# Design review: a nanobody against a Reyranella soli zinc-ribbon protein

The starting design is a 121-residue nanobody that reaches its target mainly through CDR2 and CDR3. The target is a transposase zinc-ribbon domain-containing protein from Reyranella soli, or possibly one domain of it. All structures and outcomes here are model predictions, and none comes from an experiment.

Target sequence: MEQELNRRTREALAMFADEVSAHRYLERVLWPDGVRCPRCRSGSRVRKLNGASTRAGTYKCYGCRKMFSLLHGTVMSSSHVPAHKWLQAIYLTDGGTRPMRPYHLHRILDVSFKTASSMMRRICEE

Starting nanobody: QVQLQESGGGVVGPGGSLRLACAFSGRTFNIKNAAWFRQTPGEERDFVAAIFWILGATSYGDFVEGRFTITRDNAKNTVNLQMNFLKPEDTADYYCAASEGILNVWTLKYWGQGTQVTVSS

Numbering runs sequentially along each chain and follows no antibody scheme.

In CDR2, F52, L55 and S59 lie along the target helix bearing L26, V29 and L30, while I54 meets target I90. In CDR3, I102 and L103 cover a hydrophobic patch around target M15, F16, I90 and Y91, and V105 and W106 rest on target V29 and P32, respectively. Framework F47 also touches that proline. Salt bridges join binder K32 to target D94 and binder D62 to target R36, although D62 also sits near the like-charged target D33.

## 1. I102→V + L103→S

In CDR3, I102 touches target I90 and makes a backbone hydrogen bond with target Y25, while L103 covers target M15, F16 and Y91. With both mutations, predicted binding is far down against the starting design, which remains the current lead.

The model cannot place this mutant reliably. Shrinking both neighbors may remove too much hydrophobic surface from this version of the interface.

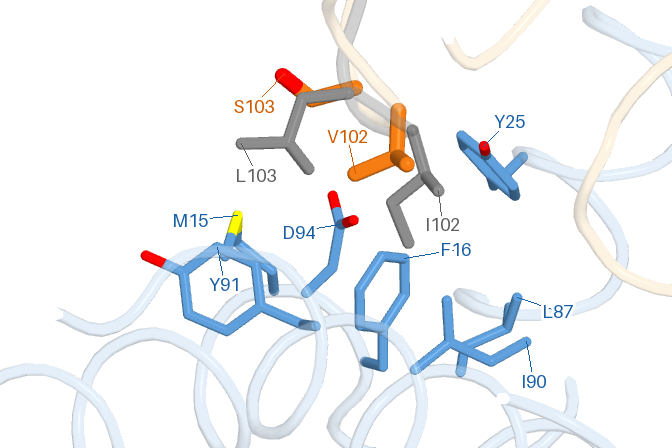
I102→V + L103→S laid onto the starting pose near target M15, F16, I90 and Y91, with old side chains gray, new ones orange and target residues blue. Dashes in these pictures mark polar contacts in a single prediction; the description keeps to bonds found in a majority of the models.

## 2. S59→N + W106→E

S59 in CDR2 lies against target L30 and hydrogen-bonds to its backbone. W106 in CDR3 bonds to the backbone of target V29 and rests on target P32. Carrying both mutations, the modelled complex appears far less stable than the current lead.

No dependable pose emerges. Glutamate puts a charge where an aromatic ring covered a proline, a plausible penalty, but asparagine may share the blame.

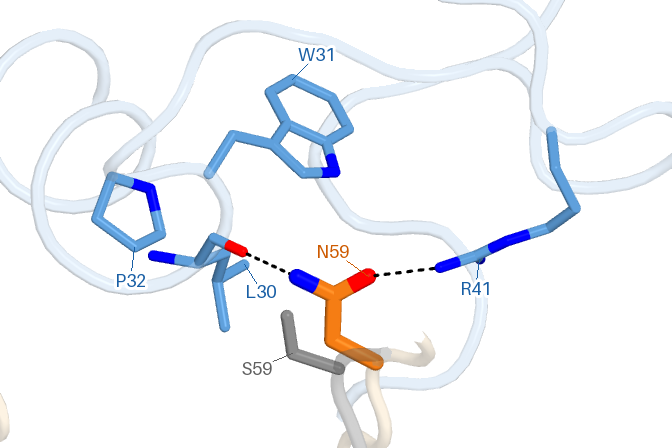
S59→N beside target L30, W31 and P32.

## 3. I54→L + S59→G

Both positions are in CDR2, where I54 contacts target I90 and S59 bonds to the backbone of target L30. In prediction, this mutant looks like a much worse binder than the current lead.

Its placement is again uncertain. Leucine changes the side chain's branching, while glycine removes a hydroxyl and loosens the backbone. Either could unsettle the loop.

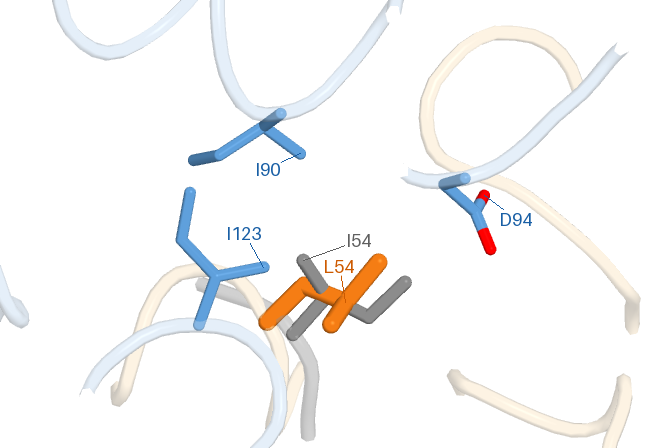
I54→L near target I90, D94 and I123.

## 4. G56→N

G56 in CDR2 only grazes the target loop formed by G73, T74 and V75. Asparagine here has a neutral influence on predicted binding, and the current lead stays.

N56 now leans on target T74. Elsewhere, the backbone hydrogen bond with target Y25 passes from binder I102 to L103, which gains contact with Y25 but leaves target M15. These exchanges may roughly cancel.

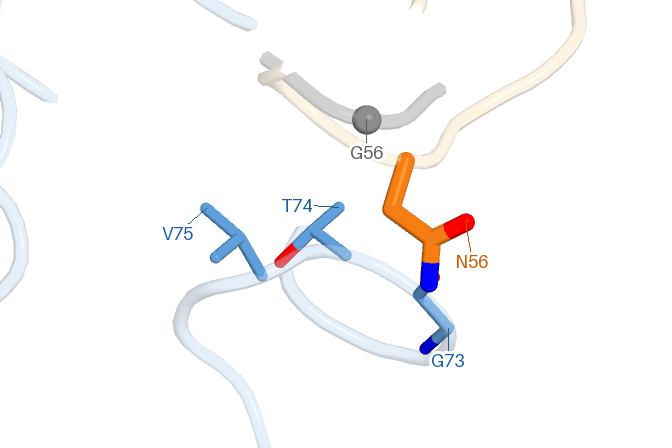
G56→N beside target G73, T74 and V75.

## 5. G56→N + I102→V

This mutant changes G56, at the edge of the target's G73–V75 loop, and I102, which meets target Y25 and I90. The pair makes for a better predicted binder and becomes the current lead.

N56 settles against target V75, and V102 touches target I90 and D94. Binder L103 again takes over the bond with target Y25 and leaves M15, while binder D62 gains contact with target D33. Since N56 alone is neutral, the gain probably comes from valine or from the pairing. The shorter side chain may let CDR3 seat more comfortably.

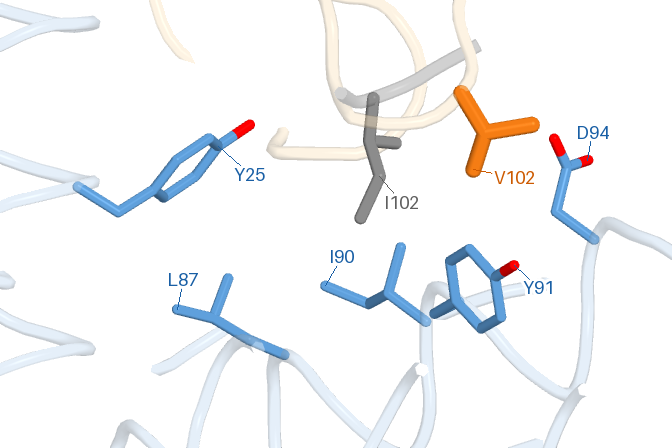
I102→V among target Y25, L87, I90, Y91 and D94.

## 6. N56→G + W106→Y

In the current lead, N56 contacts target V75 and W106 rests on target P32. Predicted affinity with these mutations is compromised, so neither is kept.

G56 only skims target G73 and T74. Y106 touches target V29 and hydrogen-bonds to its backbone, but no longer covers P32. Giving up the V75 and P32 contacts may cost more than the new bond returns.

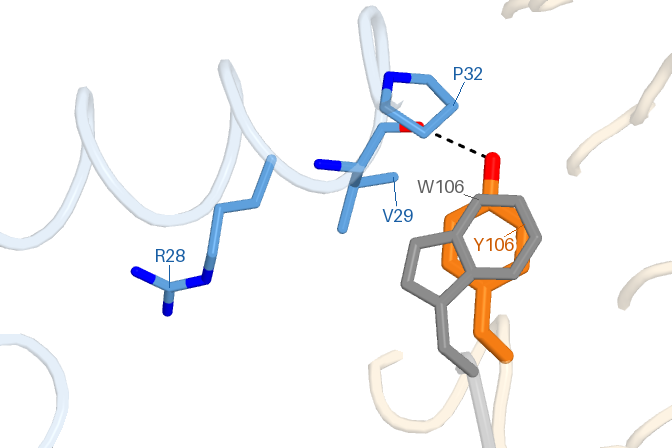
W106→Y near target R28, V29 and P32.

## 7. I54→R

I54 in CDR2 touches target I90, close to the acidic target D94. With arginine there, predicted binding is up, and this mutant becomes the current lead.

R54 forms a salt bridge with target D94 and lies against both that residue and target I123. Binder W106 also gains a hydrogen bond to the backbone of target R28. This single mutation suggests that the site suits a long side chain that can run along a hydrophobic surface and end in a positive charge.

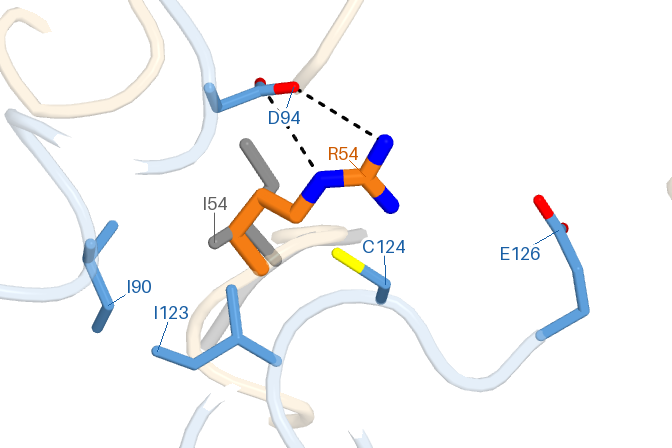
I54→R near target I90, D94 and I123.

## 8. S59→Y

S59 sits against target L30 and hydrogen-bonds to its backbone. Carrying tyrosine instead, the computed complex appears far less stable than the current lead, so serine stays.

The model finds no convincing arrangement. The loss belongs to this mutation alone, and the likely reason is that a large, rigid ring cannot fit where serine approaches the target backbone.

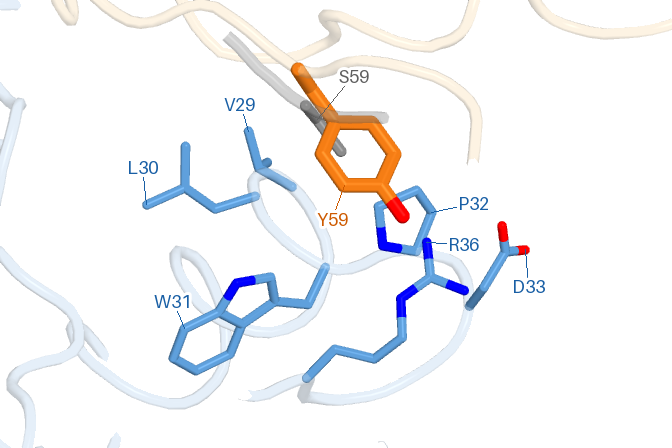
S59→Y beside target V29, L30, W31 and P32.

## 9. R54→F + S59→N

In CDR2, R54 pairs with target D94 and touches target I123, while S59 bonds to the backbone of target L30. The mutant looks like a far worse binder in the model and is set aside.

There is no reliable pose to inspect. Phenylalanine cannot form the salt bridge, but N59 also appears in the loss of mutant 2, so either mutation could be responsible.

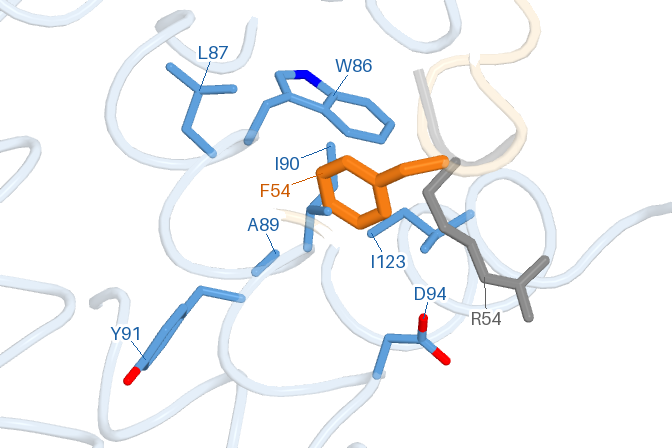
R54→F laid onto the earlier design's pose, near target I90, D94 and I123.

## 10. R54→G + S59→I

The same CDR2 positions change: R54, which meets target D94 and I123, and S59, which meets target L30. Together the mutations disfavor predicted binding, and the current lead stands.

G54 makes only glancing contact with target V75 and I90. I59 touches target L30 and P32 without serine's hydrogen bond. Binder F47 leaves P32 and binder D62 loses its backbone bond with target D33, though binder V102 gains target Y91. The added hydrophobic contact apparently cannot make up for the lost polar ones.

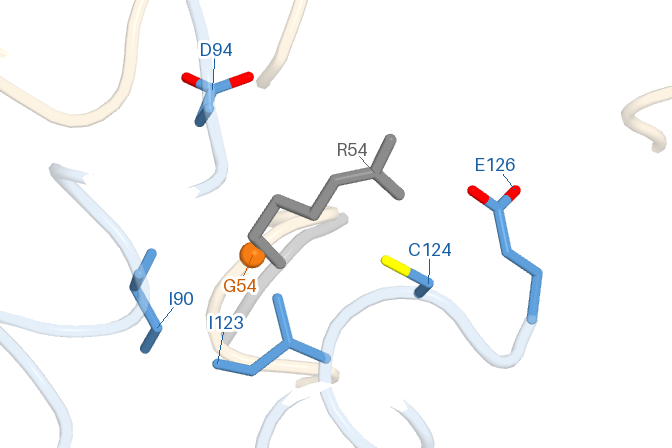
R54→G near target I90, D94 and I123.

## 11. F52→R + N56→H

In CDR2, F52 covers target V29 and L30, and N56 touches target V75. These mutations make for a much worse predicted binder and are dropped.

R52 touches target V29 and bonds to its backbone but leaves L30. H56 keeps V75 and bonds to the backbone of target R122. Binder R54 gains target I90, while binder L103 loses its bond with target Y25. Placing a charge on a nonpolar helix face is the likelier problem, although histidine is not tested separately.

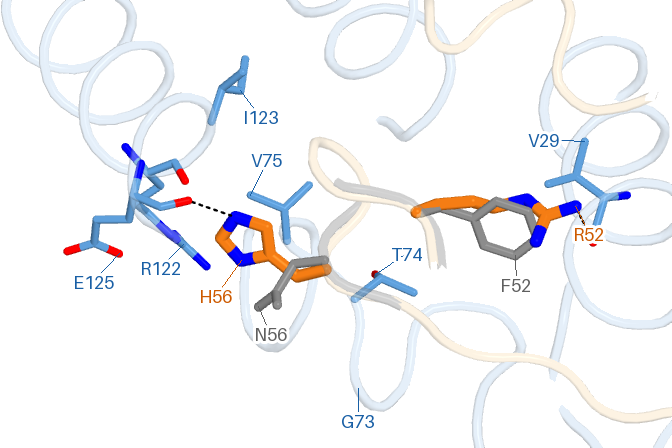
F52→R + N56→H near target V29, V75 and R122.

## 12. F52→S + L103→P

F52 lies over target V29 and L30. In CDR3, L103 touches target F16 and Y91 and makes a backbone hydrogen bond with target Y25. Predicted affinity is severely compromised, leaving the current lead in place.

S52 has no lasting contact with the target, and P103, which lacks a backbone NH, only brushes Y25. Binder N56 shifts from target V75 to G73 and T74, and binder R54 bonds to the backbone of target I123. Binder V105 leaves target V29, and binder V102 leaves target D94. Uncovering both hydrophobic patches at once probably explains the drop.

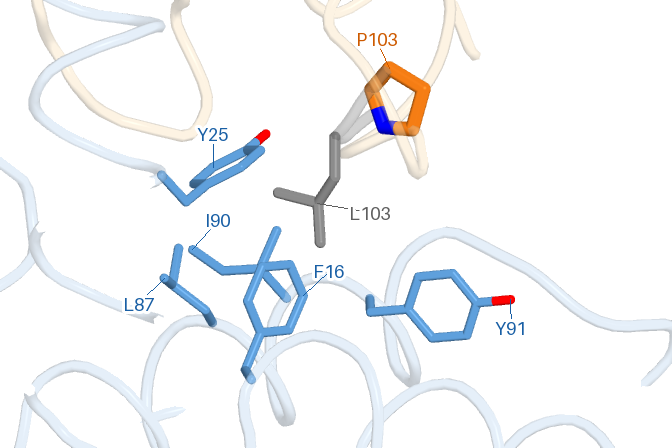
L103→P near target F16, Y25 and Y91.

## 13. F29→S + L103→S

Binder F29, in CDR1, has no persistent target contact, while L103 meets target F16, Y25 and Y91. With both serines, predicted binding is up, and the mutant becomes the current lead.

S29 also stays clear of the target, and S103 touches target M15 and Y91. Binder V102 gains target F16 and leaves D94, while binder R54 adds contact with target I90 and a hydrogen bond to the backbone of target I123. A smaller residue at 103 may let its neighbors settle closer, but an indirect effect of S29 cannot be excluded.

V102 and S103 also occur together in mutant 1, so their effect evidently depends on the background, which now includes S29, R54 and N56.

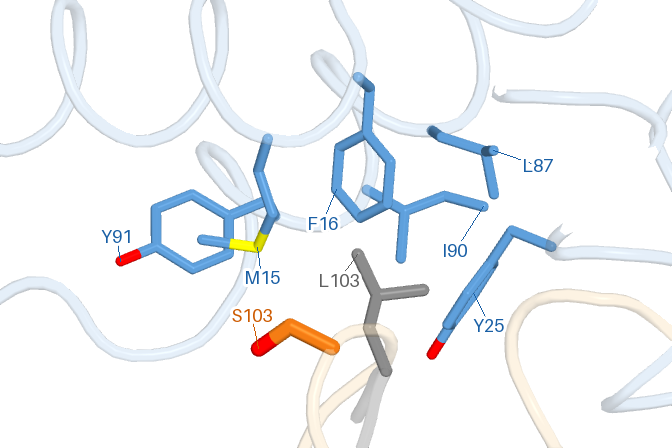
L103→S among target M15, F16, Y25 and Y91.

## 14. R54→K + L55→I

R54 touches target I90 and I123, bonds to the latter's backbone and pairs with target D94. Its CDR2 neighbor L55 contacts target L26 and shares a backbone-to-backbone hydrogen bond with target V75. Carrying both mutations, the modelled complex appears far less stable, and the current lead holds.

K54 keeps only the bond to I123, and binder K32 takes up the salt bridge with D94. I55 retains the V75 bond but trades L26 for target M76. Both substitutions are conservative, yet each loses contacts, which suggests that shape matters here.

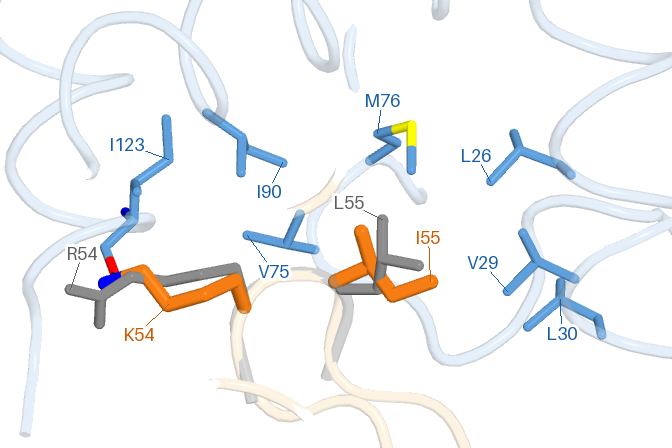
R54→K + L55→I near target L26, V75, M76 and I123.

## 15. R54→K + S59→K

R54 spans target I90, D94 and I123, and S59 sits at target L30. With lysine at both positions, the mutant looks like a far worse predicted binder and is not carried forward.

K54 touches only I90, and binder K32 again pairs with D94. K59 keeps a bond to the L30 backbone and reaches target P32, but binder F47 leaves that proline and binder D62 loses its backbone bond with target D33. As with I59, a larger side chain seems to displace the framework. In neither K54 mutant does lysine reproduce arginine's contacts.

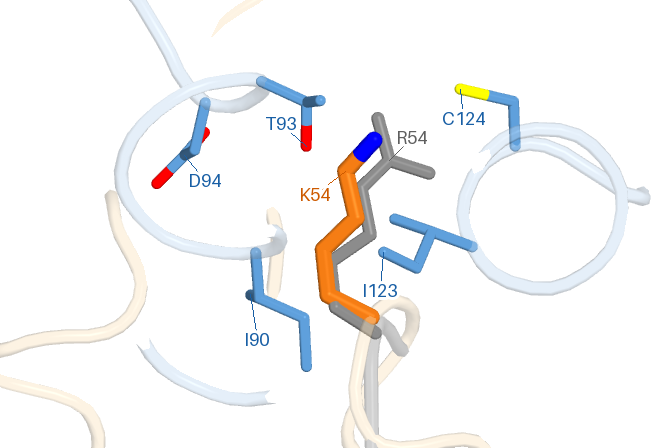
R54→K near target I90, D94 and I123.

## 16. N56→A + S103→W

N56 in CDR2 touches target V75, and S103 in CDR3 touches target M15 and Y91. This pair disfavors predicted binding, so the current lead is unchanged.

A56 keeps V75, and binder A57 gains target T74. W103 reaches target F16, Y25 and Y91, while binder V102 loses F16 and Y91. Tryptophan may simply take its neighbor's place on the patch, although alanine could also contribute to the loss.

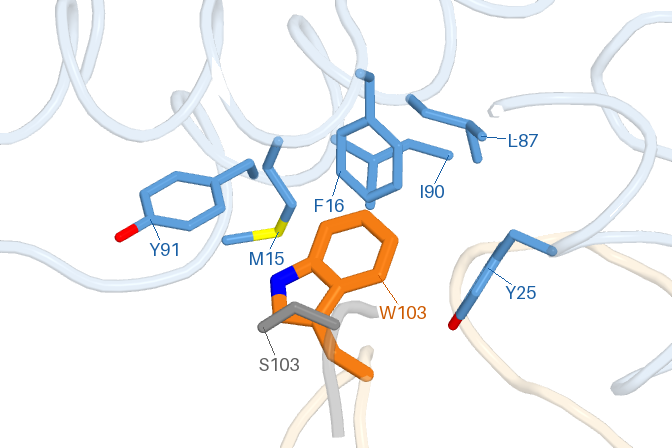
S103→W among target M15, F16, Y25 and Y91.

## 17. L55→F + S59→Y

In CDR2, L55 contacts target L26 and bonds to the backbone of target V75, while S59 bonds to the backbone of target L30. The aromatic pair makes for a far worse predicted binder and is not kept.

The model cannot settle on a pose. Y59 alone has the same effect in mutant 8, so this result says little about phenylalanine at 55.

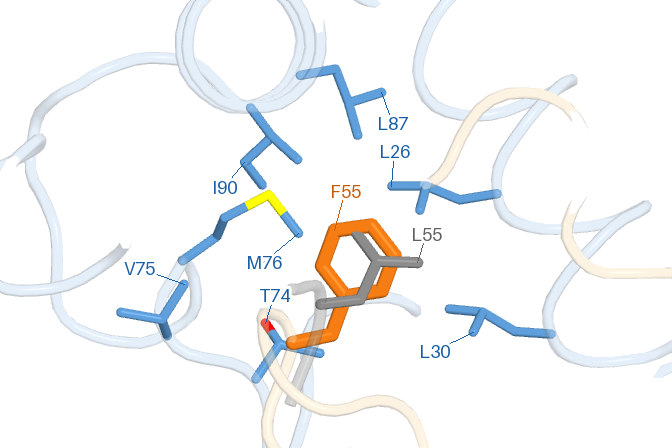
L55→F near target L26, L30, V75 and M76.

## The final design and what the target wants

The best design is mutant 13, which carries F29→S + I54→R + G56→N + I102→V + L103→S. It is predicted to bind far better than the starting design, with a confidently modelled interface.

Final nanobody: QVQLQESGGGVVGPGGSLRLACAFSGRTSNIKNAAWFRQTPGEERDFVAAIFWRLNATSYGDFVEGRFTITRDNAKNTVNLQMNFLKPEDTADYYCAASEGVSNVWTLKYWGQGTQVTVSS

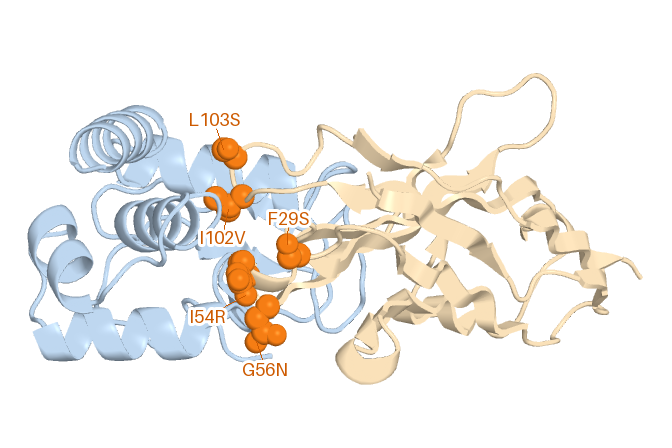
The whole final complex, with the target pale blue, the binder pale orange and the side chains that differ from the start as orange spheres.

The predictions favor arginine at binder position 54, where it lies along target I90 and I123 and pairs with target D94. It is the only gain traced to a single mutation. They also favor keeping hydrophobic cover on the target's L26–P32 stretch, supplied by binder F47, F52, L55, V105 and W106, along with the backbone bond from L55 to target V75. Framework D62 retains its salt bridge with target R36, but no mutant tests it.

At binder position 59, the predictions favor serine, small and able to bond to the backbone of target L30. Every mutant replacing it fares worse, though only tyrosine is tested alone. On the target's M15, F16 and Y91 patch, they favor compact V102 and S103, but only in the company of the other retained mutations. N56 is neutral alone, and the role of S29 is unresolved.

The models argue against a bulky ring at binder position 59. Less firmly, because these mutations come in pairs, they argue against lysine at 54, charged or small polar residues at 52, glutamate or tyrosine at 106, and proline or tryptophan at 103.